Reshaping a nanobody against a gastropod CS domain

The surface in question is a patch of β-strands and neighbouring loops on a CS domain-containing protein from Gastropoda. The binder covering it is a 118-residue nanobody. All structures here are computed, and the effect of each sequence change is inferred from those predictions rather than measured.

Target: MADFEVPVVTSEDIDLTTARVALVVTGLQITKGIFKKAKPKNGTVDVVFGERSFEVTAEIKGKNGVPKIYKQTIKKLPGLIDKDACTVDYKKDQVILTLKKEEEGSWAVQLSQSGLEQSDD

Starting nanobody: QVQLVESGGGLVQPGGSLRLSCVASGFTSGNYSWNWFRQAPGKEREFVAGVWALSRESYYADSVKGRFTVSRDDAKNTVYLQMNSLKPEDTGVYYCKRIDIRTKLTLWGQGTQVTVSS

Computed backbone of the complex, before any changes:
């Protein structure tokens, strides 16, 4: 029985300093405060940024009360990132990563050819 | 080879209590999500309660909220299910499941029988 789901990943090269990654985490619910960013309502999301990588793990309560676990590892981004400047935002059914590039440059060609390298592990 | 062993099942009258234990043999070194499931005769296995690996919070199926409490003791590699105010519909085989969220390894126990009857 598969206890893990791998989120569908889309990416966008925003500009010379920034790329955006959206991970589809079906069933993720969010809460907002007037002065606060949206946060997961029905679970926990852990994001670890490396120098050229990221890993997302999500544990959420599904519609029928059934627990869901999502895990996605991208081991080799097109370039280096400033792991302390990257941010995480949440939308219904999505985890949004804003990646700050260590060096200015376009990732558009690499992303159009290969997308993000995805790990089965 | 790591195995999960449930214990604490038995026969109890309606309104009674039981405490189930699930002990993992072997070395513990990970972030574990723990679940309890149950299966009544002729029915599919259903979720009962669990403890999230990331938040360490407990969560419950609606049918057991307020009656059951799950807890964990990481030093003993053990998870517990305290079952209070038991009803005949709680009868079934209770299974422990442990998920290592780092390695994705999933383990199931062999199950322990809980019977709630007069």
């Amino acid at each position: 029985m598969a206890d893990f789901e791998v989120p569908v990943v889309t990416s966008e090269d925003i500009d010379l300093t920034t790329a955006r990654v959206a991970l589809v985490v079906t069933g993720l619910q969010i809460t907002k405060g007037i002065f606060k960013k949206a946060k997961p309502k029905n679970g926990t999301v852990d994001v670890v940024f490396g120098e050229r990588s990221f890993e997302v793990t999500a544990e959420i309560k599904g519609k029928n009360g059934v627990p869901k676990i999502y895990k996605q590892t991208i081991k080799k981004l097109p370039g280096l990132i400033d792991k302390d400047a990257c941010t995480v935002d949440y939308k219904k059914d999505q985890v949004i990563l804003t990646l700050k590039k260590e060096e200015e440059g376009s990732w558009a060609v690499q992303l159009s050819q290969s997308g993000l390298e995805q790990s089965d592990d | 080879q790591v195995q999960l062993v449930e214990s604490g099942g038995g026969l109890v009258q309606p309104g009674g209590s039981l405490r189930l234990s699930c002990v993992a043999s072997g070395f513990t070194s990970g972030n574990y999500s723990w679940n309890w499931f149950r299966q009544a005769p002729g029915k599919e296995r259903e979720f009962v309660a669990g403890v999230w690996a990331l938040s360490r919070e407990s969560y419950y199926a609606d049918s057991v909220k307020g009656r059951f409490t799950v807890s964990r003791d990481d030093a003993k590699n053990t998870v517990y299910l305290q079952m209070n105010s038991l009803k005949p519909e709680d009868t079934g085989v209770y299974y422990c499941k442990r998920i290592d969220i780092r390695t994705k390894l999933t383990l199931w126990g062999q199950g322990t029988q809980v019977t709630v009857s007069s």

Residues are numbered sequentially along each chain, not by an antibody scheme. At the start, the nanobody's CDR2 loop lies across target T44, D46, T57, E59, K61 and P67, while CDR3 meets target D3, F4, I69 and K71. Substitutions are always in the binder, and each round is compared with the best design so far, called the reference.

1. Are L54E and Y59F predicted to make a better, worse or equivalent binder? Result: much worse. In CDR2, L54 rests against target T44, D46, T57 and E59, and binder Y59 against target P67. The variant cannot be placed reliably. A glutamate between two target acids is a plausible culprit, though Y59F could contribute. The starting design remains the reference.

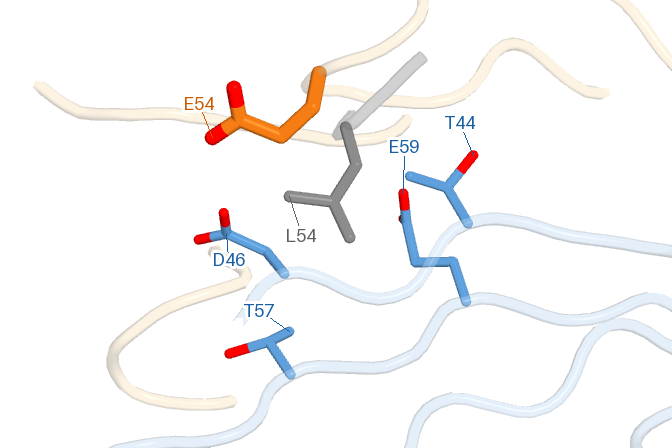
L54E laid onto the earlier pose beside target T44, D46, T57 and E59, with the old side chain gray, the new one orange and target residues blue. In every panel, a dashed line is a polar contact in that particular model; the text counts only contacts that most of the models share.

2. How does the I101L, K104E variant compare with the reference in predicted affinity? Result: it outperforms it. In CDR3, residue 101 shifts from target F4 to T57 and E59, keeping its backbone hydrogen bond to K71. Residue 104 gives up target D120 and D121 but still touches F4 and K71, now forming a salt bridge with that lysine. Replacing like charges with opposite ones probably helps, although the leucine may too. Both substitutions carry forward.

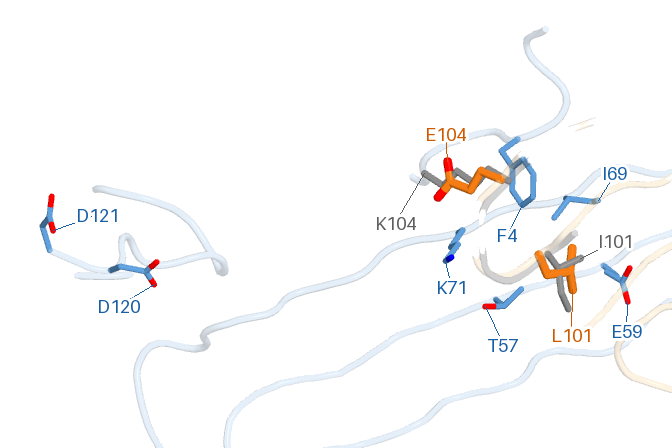
I101L and K104E with target F4, T57, E59, I69, K71, D120 and D121.

3. Do E104S and T106D help or harm modelled binding? Result: they harm it badly. No dependable pose emerges, and the pair is dropped. Serine cannot reproduce the salt bridge to target K71, and aspartate puts a negative charge where CDR3's T106 hydrogen-bonds to target D3. Either could explain the loss.

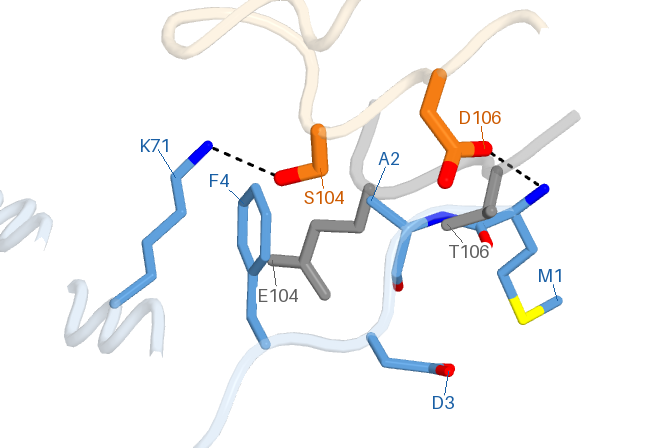
E104S and T106D near target D3, F4 and K71.

4. Can E104I be regarded as beneficial for predicted binding? Result: no, it is strongly detrimental. Isoleucine still touches target F4 and K71, but the salt bridge is gone. Binder I99 also loses target D3 and F4, and binder L54 loses T57. The glutamate seems to supply something that nonpolar contact cannot, so it stays.

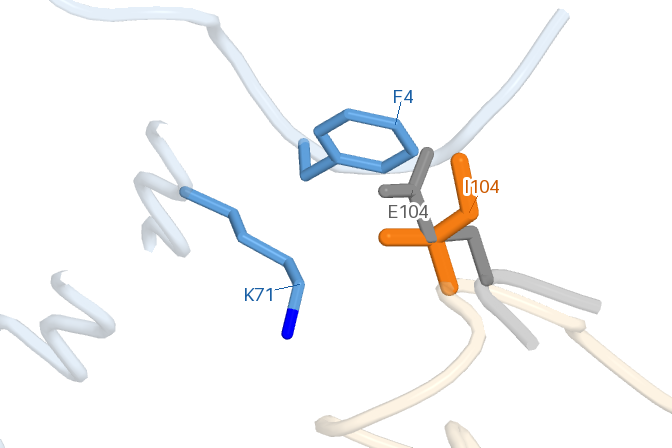
E104I beside target F4 and K71.

5. What consequence do N35G and R102G have for computed binding? Result: it becomes much weaker. N35 in CDR1 only grazes target P67, and glycine there makes no lasting contact. Residue 102 in CDR3 keeps its backbone hydrogen bond to target K71. Such small contact changes do not explain the drop, though two glycines might loosen the loops. Neither is kept.

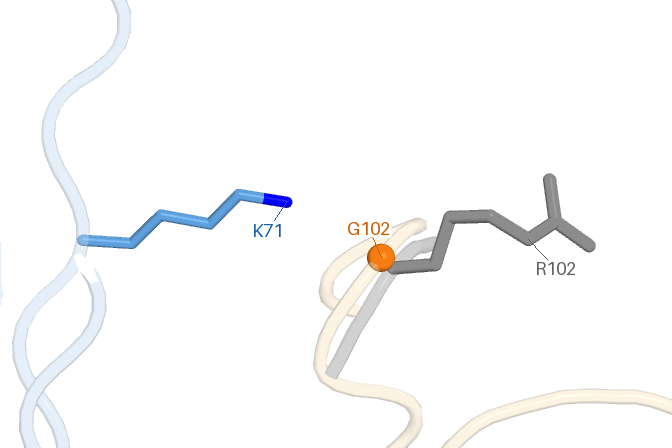
R102G beside target K71.

6. Does S55Y cost anything in predicted binding? Result: yes, a great deal. The CDR2 serine just brushes target T44, whereas tyrosine leans on G43. Binder Y59 gains target G65, but binder F47 loses P67 and binder L54 loses D46. The bulky ring may be shifting the nanobody on its site, and the serine stays.

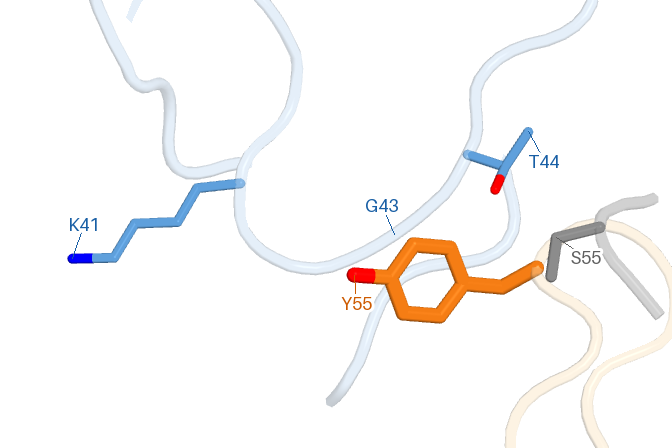
S55Y near target K41, G43 and T44.

7. Is D100G predicted to give a better, worse or equivalent binder? Result: far worse. D100 hardly reaches target F4, yet with glycine the complex has no trustworthy pose. Direct contacts cannot account for this. The aspartate, which is retained, may help shape CDR3 for its neighbours.

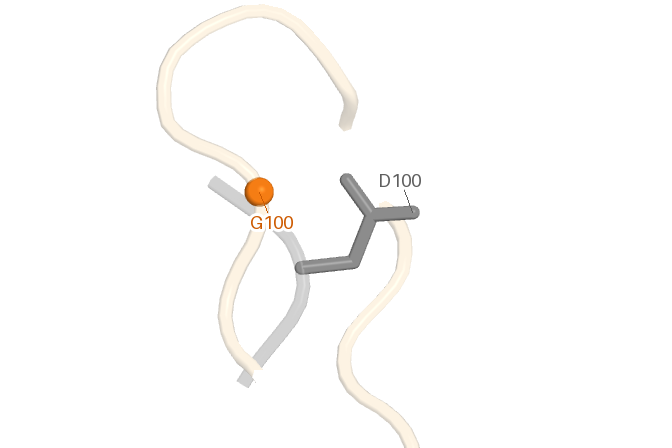
D100G, with no target residue close enough to be drawn.

8. How does the L101F, R102A variant compare in predicted affinity? Result: it falls short of the reference. Phenylalanine keeps the leucine's contacts with target T57, E59 and K71 and adds F4 and I69. Residue 102, however, goes from a backbone hydrogen bond with K71 to a glancing touch. Losing that bond may outweigh the extra packing, or the ring may fit poorly. The pair is set aside.

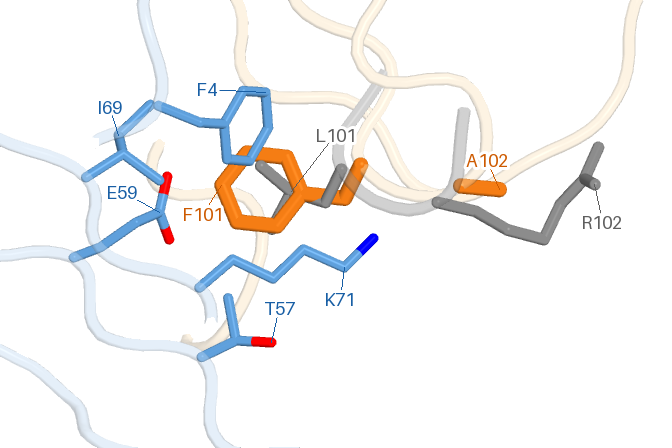
L101F and R102A with target F4, T57, E59, I69 and K71.

9. Does K97H help or harm modelled binding? Result: it harms it severely. K97, at the base of CDR3, forms a salt bridge with target D3, while histidine, shorter and mostly neutral, finds no stable partner. Binder F37 picks up target M1, but binder S33 loses its hydrogen bond to E59 and binder I99 loses D3. The lysine appears to be an anchor and is kept.

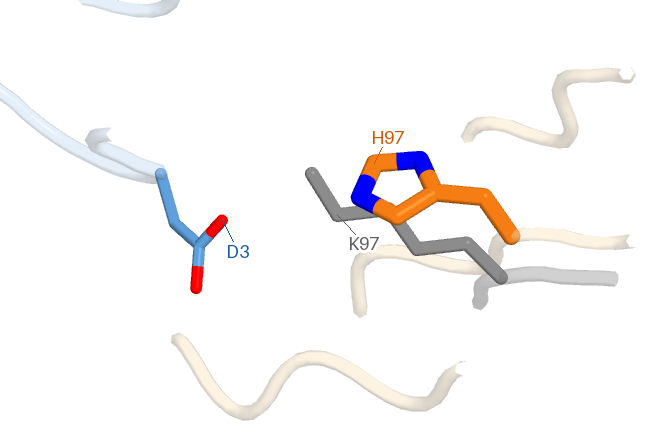
K97H beside target D3.

10. Can K97G with L101F be regarded as beneficial for predicted binding? Result: no, the pair is highly detrimental. The pose becomes uncertain, and the reference stands. Glycine cannot pair with target D3, which echoes round 9. Phenylalanine at 101 is compatible with a defined pose in round 8, so suspicion falls mainly on the missing lysine.

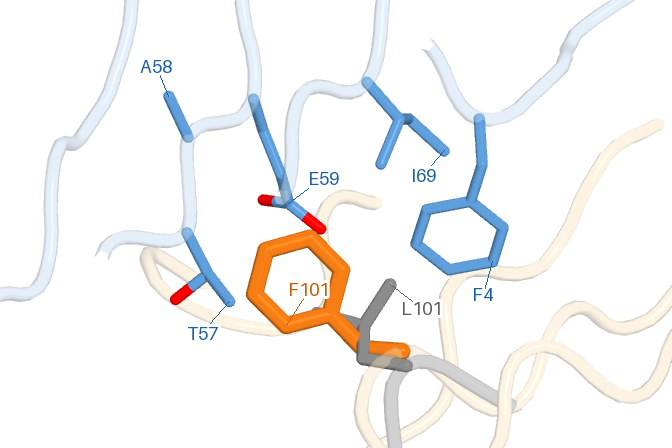
L101F among target F4, T57, A58, E59 and I69.

11. What consequence does L54R have for computed binding? Result: it becomes weaker. Arginine forms a salt bridge with target D46 and keeps the backbone hydrogen bond to E59, but gives up the leucine's packing against T44, T57 and E59. Even beside two acids, a compact nonpolar side chain seems worth more than one ion pair. Leucine stays.

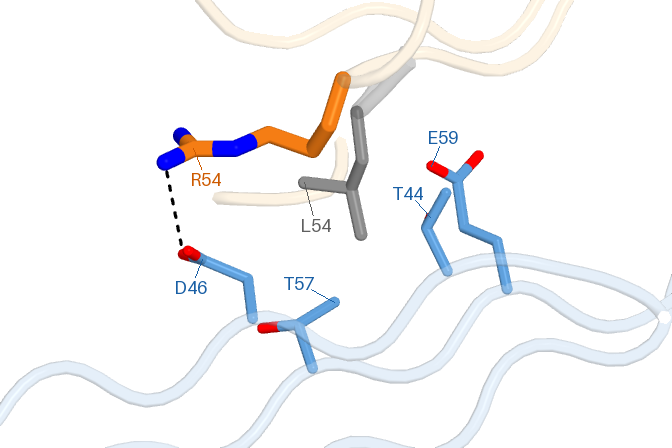
L54R with target T44, D46, T57 and E59.

12. Do S33Y and A53T cost anything in predicted binding? Result: yes, the loss is large. In the reference, both S33 in CDR1 and the backbone of A53 in CDR2 hydrogen-bond to target E59. The variant has no convincing pose and is discarded. Larger side chains may crowd that glutamate, but the blame cannot be divided.

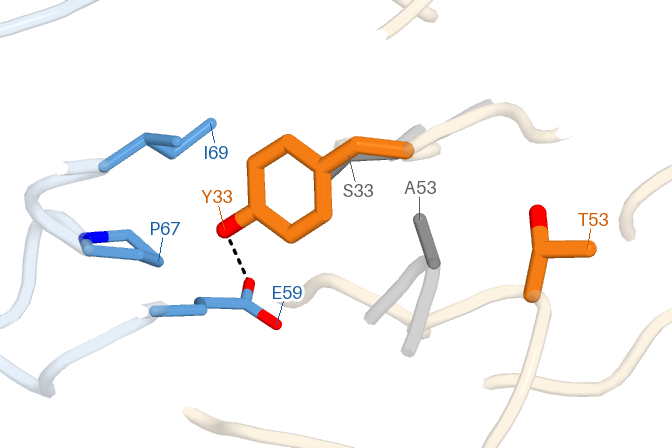
S33Y and A53T near target E59, P67 and I69.

13. Are S55R and I99P predicted to make a better, worse or equivalent binder? Result: much worse. The model cannot settle on a pose, and neither is adopted. I99 in CDR3 nestles against target D3, F4 and I69, and proline would both shrink that contact and constrain the backbone. Arginine also adds bulk near target T44, where tyrosine fares poorly.

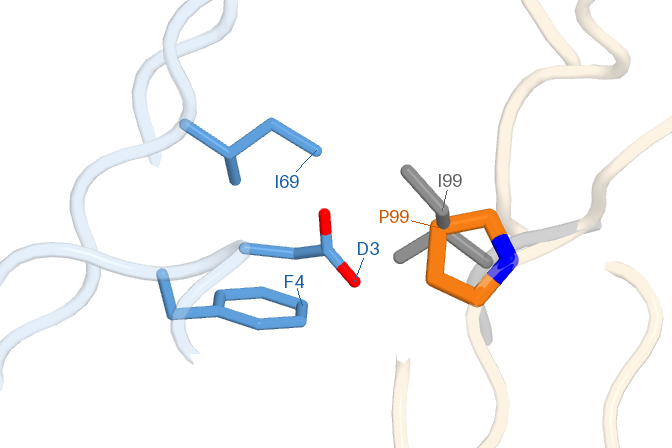
I99P laid onto the earlier pose beside target D3, F4 and I69.

14. How does the S33L, I99L variant compare in predicted affinity? Result: it trails the reference. Residue 33 trades its hydrogen bond to target E59 for packing against I69. Residue 99 keeps target D3 and F4 but loses I69, and binder L54 loses T57. The missing hydrogen bond or the altered branching at 99 could be responsible, and both substitutions are left behind.

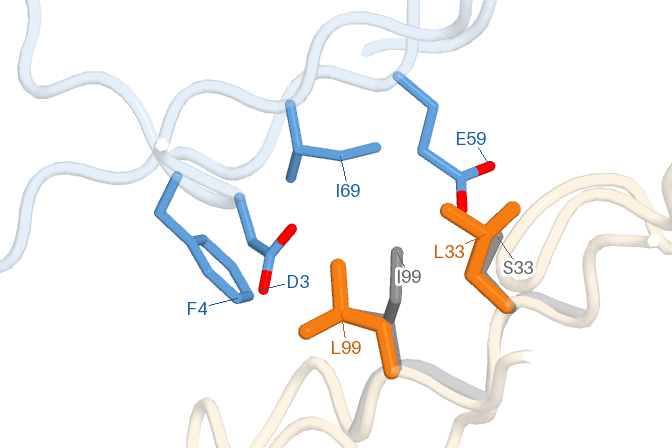
S33L and I99L with target D3, F4, E59 and I69.

15. Do N31R and S33Q help or harm modelled binding? Result: they help. Glutamine is long enough to pack against target I69 and polar enough to hydrogen-bond to E59, combining what leucine and serine each do. Also in CDR1, residue 31 goes from no steady contact to a light touch on target D46, which suits arginine's charge. Binder L54 gains target A58, while binder Y59 loses P67. The pair shares the credit and forms the new reference.

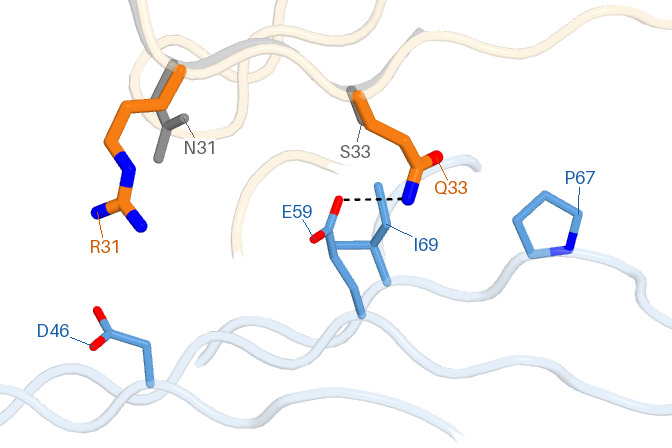
N31R and S33Q with target D46, E59, P67 and I69.

16. Can E104L be regarded as beneficial for predicted binding? Result: no, it is detrimental. Like isoleucine in round 4, leucine lies against target F4 and K71 without a salt bridge, and binder I99 again loses F4. Two nonpolar replacements now suggest that the negative charge matters, and glutamate stays.

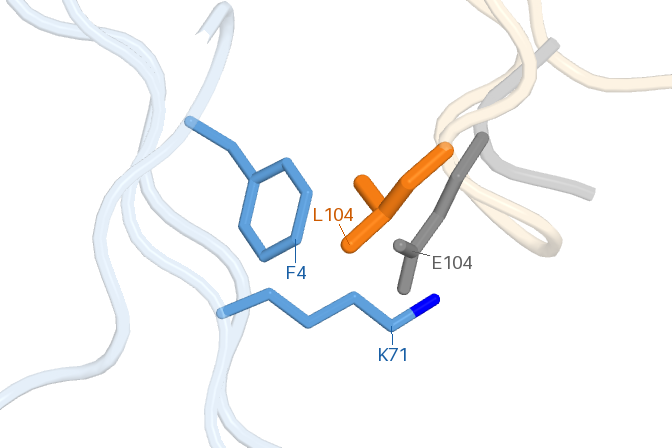
E104L beside target F4 and K71.

17. What consequence does L54I have for computed binding? Result: essentially none. Isoleucine preserves the packing on target T44, D46, T57 and E59, along with the backbone hydrogen bond. It loses A58, while binder Y59 regains target P67. The site seems to accept either nonpolar shape, and the reference keeps its leucine.

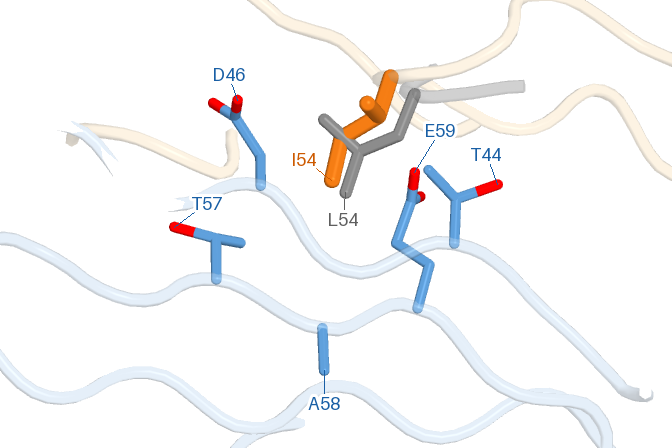
L54I with target T44, D46, T57, A58 and E59.

18. Does W52M cost anything in predicted binding? Result: no, it gains. In CDR2, methionine keeps the tryptophan's contacts with target E59, K61 and P67, losing only I60. Binder E57 now forms a salt bridge with target K61, binder N35 reaches V66, and binder Y59 meets P67. A slimmer, more flexible side chain may let this target loop settle closer. W52M carries forward.

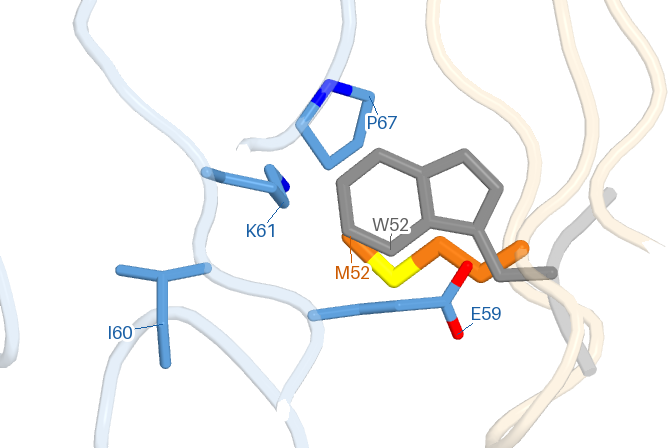
W52M with target E59, I60, K61 and P67.

The best design overall comes from round 18 and carries N31R, S33Q, W52M, I101L and K104E. It is predicted to bind far better than the start, with a confidently modelled interface in which binder R31 forms a salt bridge to target D46.

Final nanobody: QVQLVESGGGLVQPGGSLRLSCVASGFTSGRYQWNWFRQAPGKEREFVAGVMALSRESYYADSVKGRFTVSRDDAKNTVYLQMNSLKPEDTGVYYCKRIDLRTELTLWGQGTQVTVSS

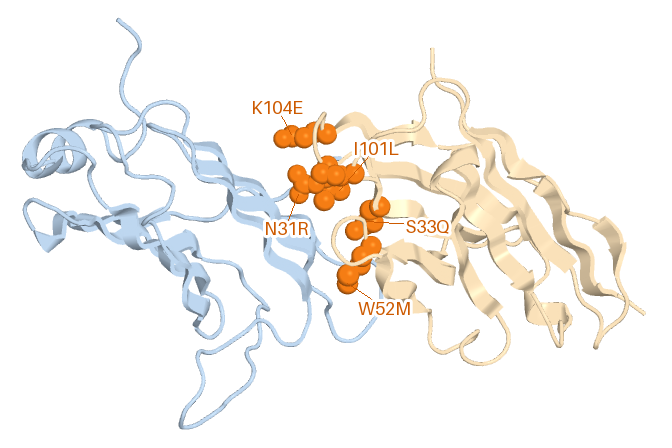
The final complex, with the target pale blue, the binder pale orange and side chains that differ from the start as orange spheres.

So what does this target want? The predictions favor opposite charges around a closely packed centre. The best evidence is for binder K97 against target D3 and binder E104 against target K71. Binder R31 and E57 add pairs with target D46 and K61, though neither is tested alone.

In the centre, the models favor leucine or isoleucine at binder position 54, over the target's strands, and methionine rather than tryptophan at 52. Binder I99 and L101 supply further nonpolar packing. Target E59 takes hydrogen bonds from binder Q33 and the backbone at 53 and 54, while target K71 bonds to the backbone at 101 and 102.

The predictions argue against removing the charge at binder 97 or 104, adding one at 54, or placing bulk at 55. They also advise caution with glycine or proline in CDR3, even at a position like 100 that scarcely meets the target.